The target is a putative phage metallopeptidase domain-containing protein from Bacillota. Its site combines an exposed strand edge, a patch of aromatic side chains and a cluster of histidines.

Target sequence: MTMFPAGEYNGLPFIFGGSFMAAWEDAPDLMELAAKVIAAREEVAHVEVDQVLFLRELETKPPALARCYRFHTHPIGFFSEKPWGIVFYWMNCDYMSQEQLALLMFHELLHIPPTGNKLIQHDVQDFRQVLGIDLDWSEPGREVPKILGVMNL

Starting binder, 91 residues: HELSKEEKRELIRSEYKEALRELRQDYAIEFLSFIQKEEEANGIDEGAIDADEENFSPPIKKKFQELKSEFLERKKEIEEAAEELLKEVDQ

A model of the two together, with the target as the first chain:
Amino acid sequence: MTMFPAGEYNGLPFIFGGSFMAAWEDAPDLMELAAKVIAAREEVAHVEVDQVLFLRELETKPPALARCYRFHTHPIGFFSEKPWGIVFYWMNCDYMSQEQLALLMFHELLHIPPTGNKLIQHDVQDFRQVLGIDLDWSEPGREVPKILGVMNL
Amino acid sequence: HELSKEEKRELIRSEYKEALRELRQDYAIEFLSFIQKEEEANGIDEGAIDADEENFSPPIKKKFQELKSEFLERKKEIEEAAEELLKEVDQ
């Protein structure tokens, strides 16, 4: 509960469509998923989850399942105080199994470089490290290898 | 029963920190939403986006300055409200 008048503070959330159905939300479950993927895959072991803003977008269908952003200290880093962002576009992802979501997270984390701040772009419209696990990993209903083991049981 | 003065101060500080955290997230989200719309309108289909200020189009730069100004004003309002509540505890 806030100590401040709701009208003064909630003006911004109402611009985004009100207090109950924000188009974007904080995604601590995606942060937990990322931590598991980082622990399971050496290719992304350099990523620090507390340096990444994890979000879920609930209302649009852009032509992407997810995106990774590099934030600079200006401008988005000015607000978030984190150098990276990962967003899952949930209307495009909500069919995915937990195993497919793990591969999607692995894909997004591969954009974050082990050193420096230059984003790593796709080498074949995906990453070879993901394609090597399953070529069709994002297909609806596809059974994919469990990169996190049997934790989903 | 009634909170001690120190317990009231701790509550006020905790509420201030949460209010600031929410404000930061709201403005980051607002800006990301705007950037996404501008990039989709321009046909950009990249898996990773470098949100570097030097790469921003004029509309995106303008939006950032608008949001920054609003954010700083609202941050100041939250700070002033918390400061006023802390003064009331001391009286």
């Amino acid at each position: 509960m806030t100590m401040f008048p709701a009208g003064e503070y909630n003006g911004l959330p109402f611009i985004f469509g009100g207090s109950f159905m924000a188009a974007w939300e904080d995604a601590p479950d995606l942060m937990e998923l990322a931590a598991k993927v980082i622990a399971a895959r050496e290719e992304v072991a350099h990523v620090e989850v507390d340096q990444v803003l994890f979000l879920r977008e609930l209302e649009t269908k852009p032509p992407a399942l997810a995106r990774c952003y590099r934030f600079h200290t200006h401008p988005i880093g000015f607000f978030s105080e984190k150098p990276w962002g990962i967003v899952f576009y949930w209307m495009n992802c909500d069919y995915m199994s937990q195993e497919q979501l793990a591969l999607l997270m692995f894909h997004e984390l591969l954009h974050i470089p082990p050193t420096g701040n230059k984003l790593i772009q796709h080498d074949v419209q995906d990453f070879r490290q993901v394609l090597g696990i399953d070529l069709d990993w994002s297909e609806p209903g596809r059974e994919v290898p469990k990169i996190l083991g049997v934790m989903n049981l | 029963h009634e909170l001690s003065k120190e317990e009231k101060r701790e509550l006020i500080r905790s509420e201030y920190k949460e209010a600031l955290r929410e404000l930061r997230q709201d403005y980051a989200i607002e800006f990301l939403s705007f950037i996404q719309k501008e990039e989709e309108a321009n046909g950009i289909d990249e898996g990773a986006i470098d949100a570097d200020e030097e790469n921003f189009s004029p509309p995106i730069k303008k939006k950032f300055q608008e949001l920054k100004s609003e954010f700083l004003e609202r941050k100041k309002e939250i700070e002033e409200a918390a400061e006023e509540l802390l003064k009331e505890v001391d009286q």

The binder lays two helices against the target and pairs a short strand with the target's C68 and R70. All structures and binding outcomes here are computed rather than measured.

Trial 1. Do E to K at position 30 and E to L at position 39 strengthen predicted binding over the starting design?

Result: Yes, stronger binding is predicted. In the binder's first helix, K30 reaches target M21, where glutamate had no steady contact. L39 grazes target R67 and Y69, where E39 grazed only Y69. Either mutation could be responsible, and both enter the running best.

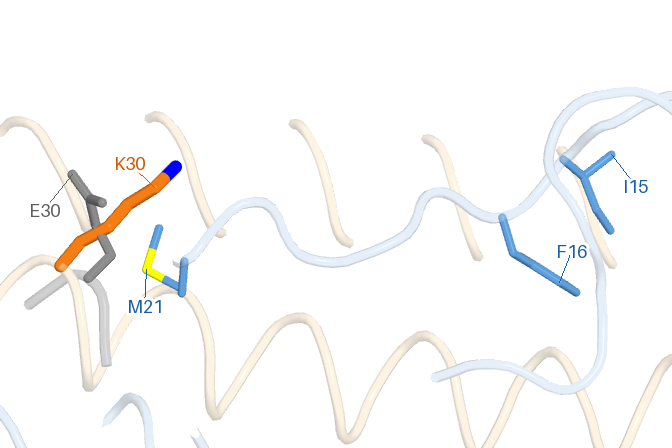
E to K at position 30 near target I15, F16 and M21, with the old side chain gray, the new one orange and target residues blue. The close-ups each come from a single predicted structure, whose polar contacts are dashed; the text follows the consensus of the predictions, so the two can differ.

Trial 2. Following L to G at position 67, how does predicted binding compare with the running best?

Result: Predicted binding improves. This second-helix position nearly loses contact with target F79, but binder E53 gains a backbone hydrogen bond to target H74. Removing bulk may let the binder settle differently. G67 is kept.

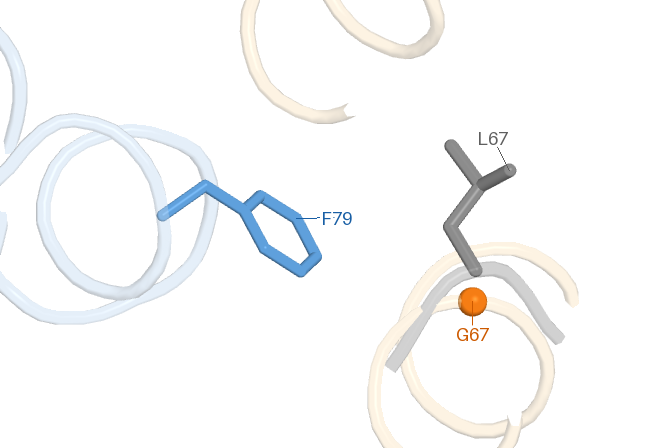
L to G at position 67, beside target F79.

Trial 3. Is predicted binding worse or better with L to Y at position 11?

Result: Neither; the prediction is about the same. Neither side chain at this first-helix position steadily touches the target. L11 stays.

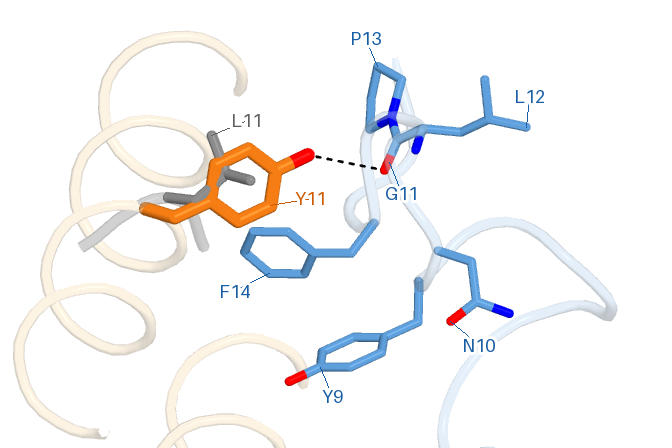
L to Y at position 11, near target L12, P13 and F14.

Trial 4. With G to L at position 67 and K to H at position 68, is the binder predicted to be stronger or weaker?

Result: Weaker, as modelled. H68 rests on target F78 as lysine did. L67 regains target F79, but binder E53 loses its backbone bond to target H74. This mirrors trial 2, suggesting that leucine hinders, though H68 may contribute. Neither is kept.

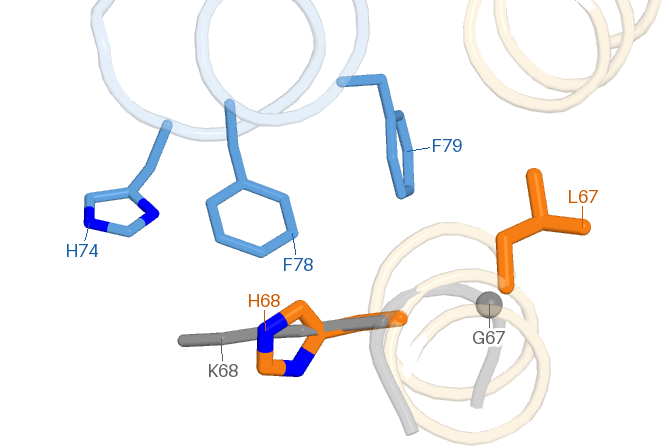
G to L at position 67 and K to H at position 68, with target H74, F78 and F79.

Trial 5. Do Y to S at position 27 and I to Y at position 78 make a predicted gain, loss or neutral change?

Result: A predicted loss. Binder S27 still touches target F79, but offers far less surface than an aromatic ring. In the second helix, Y78 loses isoleucine's contact with target F4. Either could matter, and both are dropped.

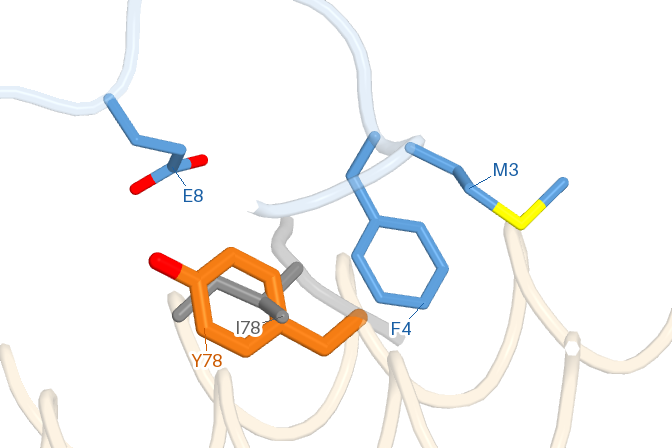
I to Y at position 78, near target M3, F4 and E8.

Trial 6. Do I to M at position 44 and F to K at position 71 bring stronger predicted binding?

Result: No, predicted binding weakens greatly. Binder I44, in a loop, had a backbone hydrogen bond to target R67, and binder F71 lay against target F78 and F79. A charge among those rings is a plausible cause, but the variant cannot be placed reliably, so its contacts are unknown. Both are discarded.

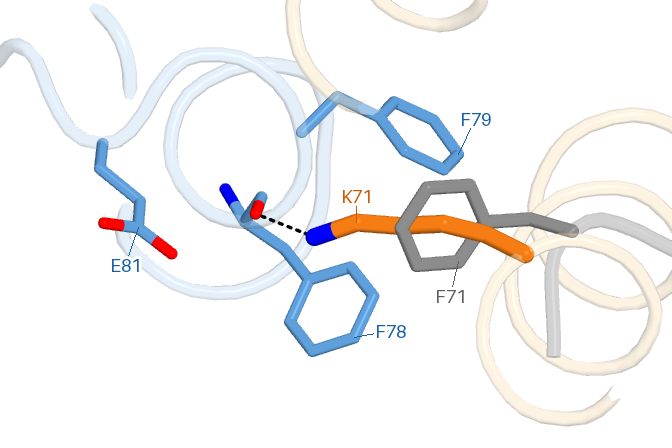
F to K at position 71, with target F78, F79 and E81.

Trial 7. Following L to E at position 3 and I to K at position 29, how does predicted binding compare?

Result: Predicted binding is comparable. Binder position 3 stays clear of the target. K29 keeps isoleucine's contacts with target M21, W24 and L55 and adds a salt bridge to target D26, so lysine's hydrocarbon stem may substitute adequately. Neither is adopted.

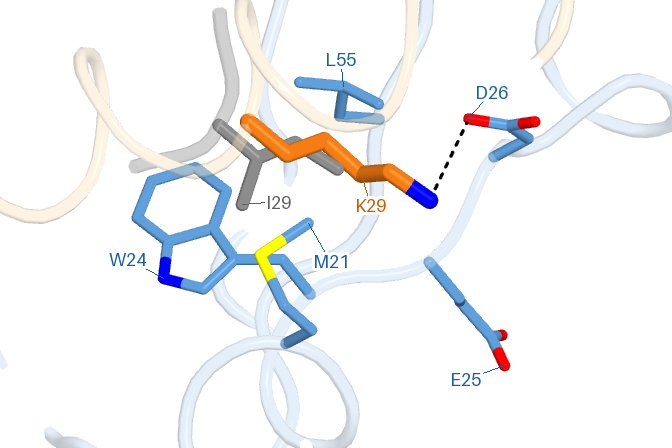
I to K at position 29, with target M21, W24, D26 and L55.

Trial 8. Is predicted binding worse or better with Q to D at position 36 and G to D at position 47?

Result: Neither, in the prediction. Binder D36 trades glutamine's hydrogen bond to target T60 for one to Y69 and a salt bridge to R67. In the binder's loop, D47 adds hydrogen bonds to target H107 and H122, but approaches the like-charged E108. Gains and costs may cancel. The running best stands.

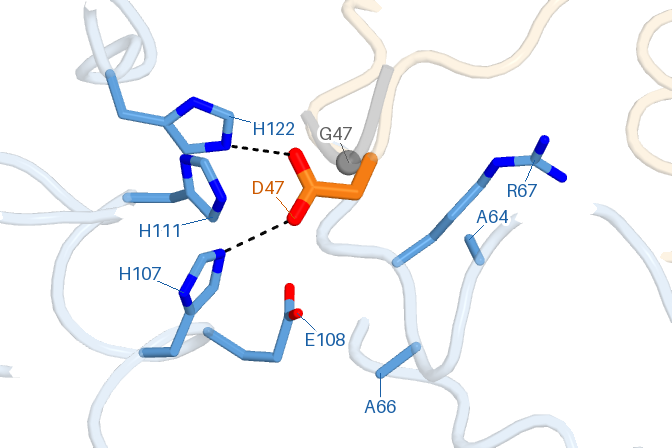
G to D at position 47, with target R67, H107, E108 and H122.

Trial 9. With E to K at position 15 and L to E at position 39, is the binder predicted to be stronger or weaker?

Result: Much weaker, as modelled. Binder K15, previously a glutamate without steady contacts, only brushes target F14. E39 replaces leucine's packing on target R67 with a salt bridge and hydrogen-bonds to Y69, while binder Q36 loses its hydrogen bond to target Y89. With trial 1, this hints that leucine suits position 39, though neither trial isolates it. Both are dropped.

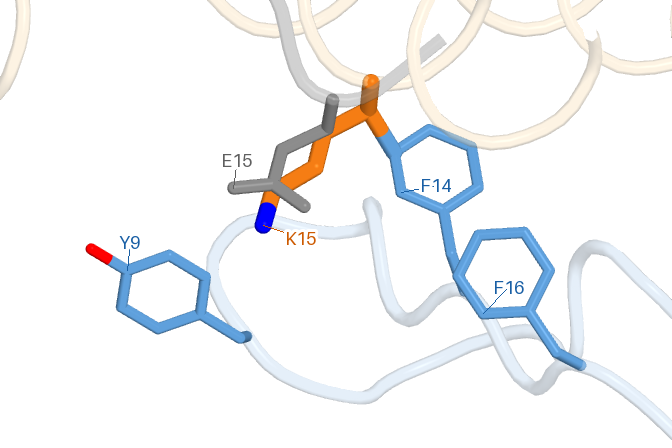
E to K at position 15, near target Y9, F14 and F16.

Trial 10. Do E to A at position 77 and A to V at position 81 make a predicted gain, loss or neutral change?

Result: Predicted to be neutral. Binder position 77 has no steady contact either way, and V81 loses alanine's contact with target F4. This stretch of the second helix seems peripheral. Neither is kept.

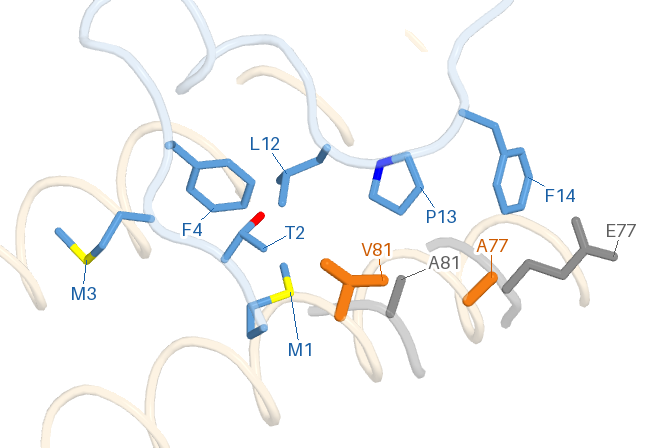
E to A at position 77 and A to V at position 81, near target M3, F4 and F14.

Trial 11. Do Q to I at position 25 and G to D at position 47 bring stronger predicted binding?

Result: Yes, predicted binding strengthens. Binder I25 lies against target D26, as glutamine did. D47 retains glycine's backbone pairing with target C68 and hydrogen-bonds to H107, H111 and H122, still near E108. Histidines can partner a carboxylate well, but D47 also appeared in the neutral trial 8, so credit stays with the pair. Both are kept.

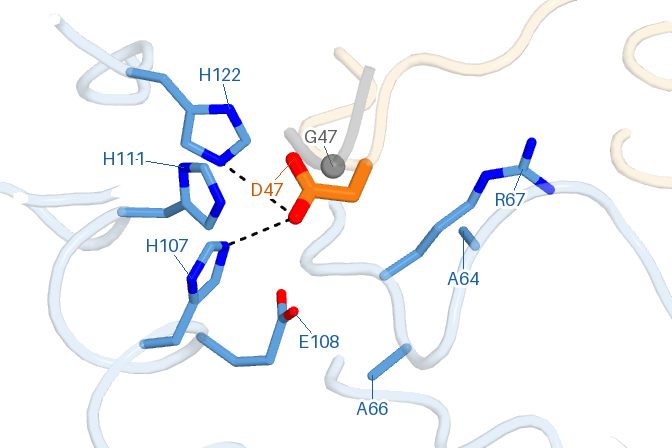
G to D at position 47, with target H107, E108, H111 and H122.

Trial 12. Following E to N at position 22, how does predicted binding compare?

Result: Predicted binding is similar. This first-helix position makes no steady target contact, charged or not. E22 stays.

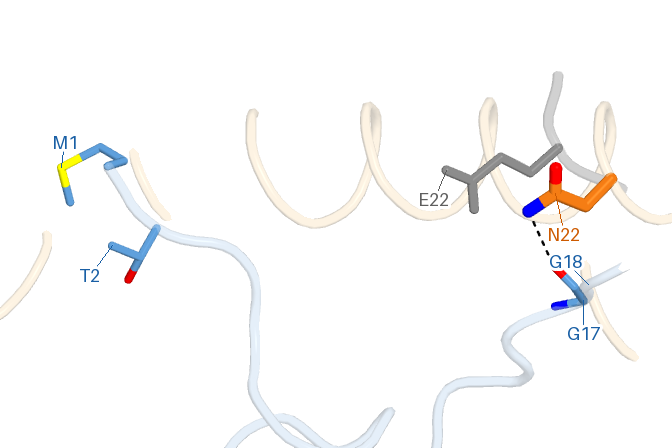
E to N at position 22, near target M1, T2, G17 and G18.

Trial 13. Is predicted binding worse or better with I to T at position 12 and R to L at position 24?

Result: Far worse, in the prediction. Binder T12 touches target M3, which isoleucine only skimmed. Binder R24 had a salt bridge to target E81 and a hydrogen bond to the F79 backbone; leucine can make neither and rests on S80. Binder Y27 and F31 also lose target F79. Losing arginine is the likelier cause, and both mutations are dropped.

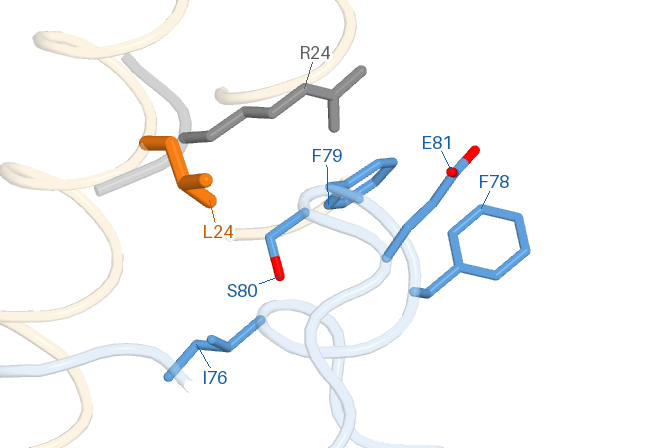
R to L at position 24, with target F79, S80 and E81.

Trial 14. With A to I at position 51, is the binder predicted to be stronger or weaker?

Result: Weaker, as modelled. This strand residue keeps its backbone bond to target R70 and adds contacts with Y69, P75 and I76. Binder I35 loses target I76, however, suggesting that the branched side chain crowds its neighbours. A51 stays.

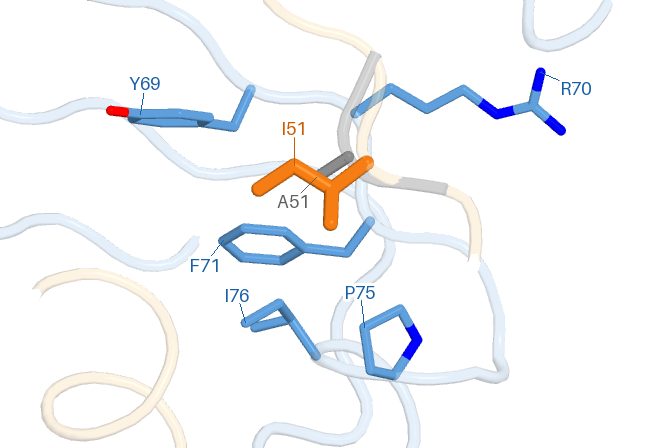
A to I at position 51, with target Y69, R70, P75 and I76.

Trial 15. Do A to L at position 28 and Q to L at position 36 make a predicted gain, loss or neutral change?

Result: A large predicted loss. Binder L28 presses on target L53 and S80, which alanine only grazed. L36 still touches target T60 and Y89 but cannot form glutamine's hydrogen bonds to them. Crowding, lost bonds or both may be responsible. Neither is kept.

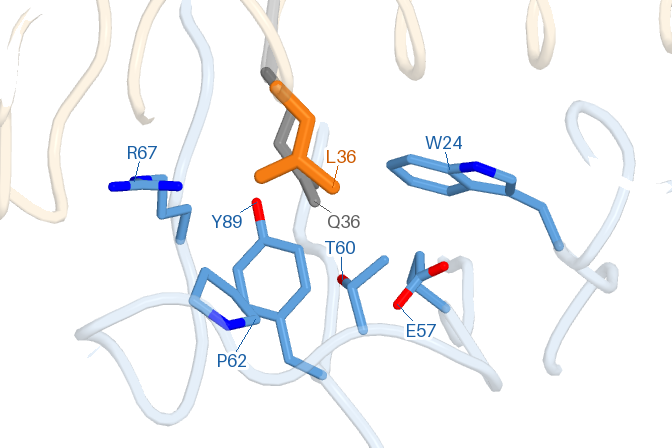
Q to L at position 36, with target W24, T60, P62 and Y89.

Trial 16. Do Y to M at position 16 and S to I at position 33 bring stronger predicted binding?

Result: Yes, stronger binding is predicted. Binder M16 loses tyrosine's faint contact with target F4. I33 keeps serine's contacts with target F20 and W24 and adds M21. A nonpolar side chain plausibly suits this greasy patch, though it is not tested alone. Both are kept.

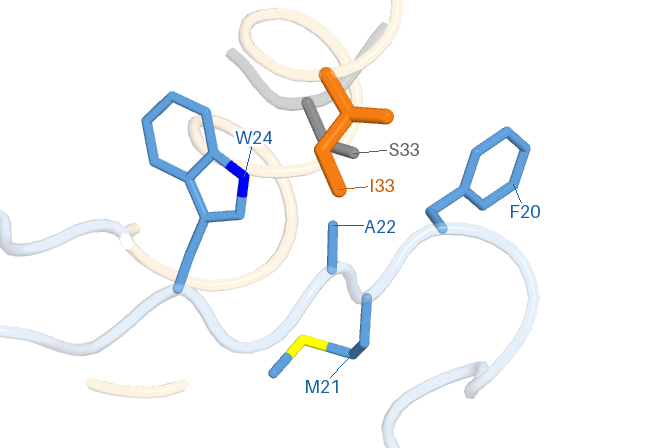
S to I at position 33, with target F20, M21 and W24.

Trial 17. Following I to Y at position 60, how does predicted binding compare?

Result: Predicted binding worsens. Both side chains touch target P75 from the second helix, and binder I49 loses target R67. The contacts offer no clear explanation. I60 stays.

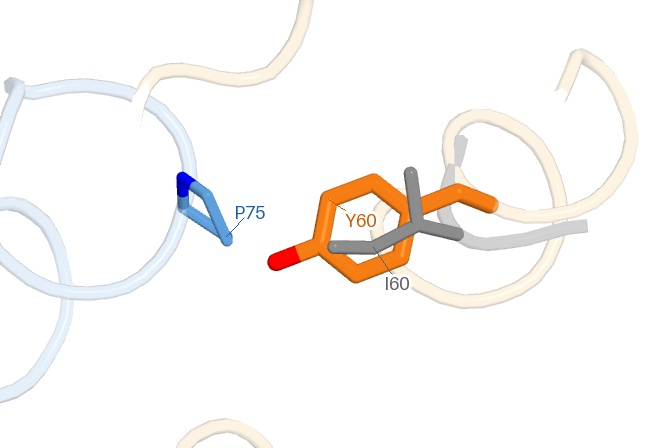
I to Y at position 60, beside target P75.

The overall best comes from trial 16 and is predicted to bind far better than the start. Its mutations give M16, I25, K30, I33, L39, D47 and G67.

Final binder: HELSKEEKRELIRSEMKEALRELRIDYAIKFLIFIQKELEANGIDEDAIDADEENFSPPIKKKFQEGKSEFLERKKEIEEAAEELLKEVDQ

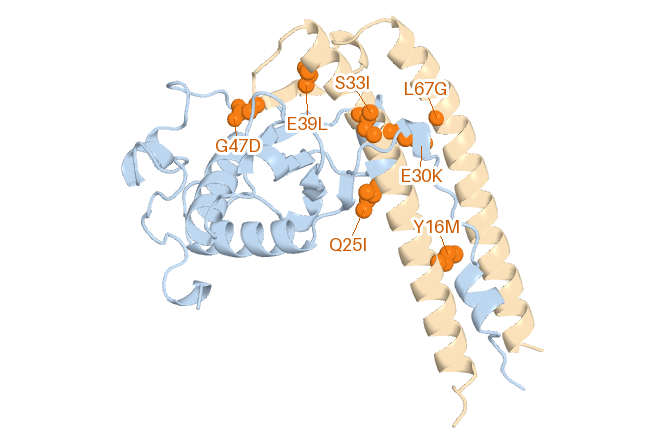
The final complex, with the target pale blue, the binder pale orange and side chains that differ from the start as orange spheres.

The predictions favor a binder that pairs its backbone at positions 47, 49 and 51 with target C68 and R70, and covers two nonpolar patches. Binder Y27, F31, F64 and F71 supply aromatic rings around target P75, F78 and F79, while I29, L32 and I33 supply aliphatic side chains around target W24. Polar partners complete the interface: binder R24 for target E81, Q36 for T60 and Y89, and D47 for the histidines. Leucine appears preferable at binder position 39, although this and many other preferences rest on paired mutations.

The predictions disfavor extra bulk at binder positions 51 and 60, and probably at 28 and 67. They also caution against a charge at position 71 and against leucine in place of the hydrogen-bonding side chains at 24 and 36.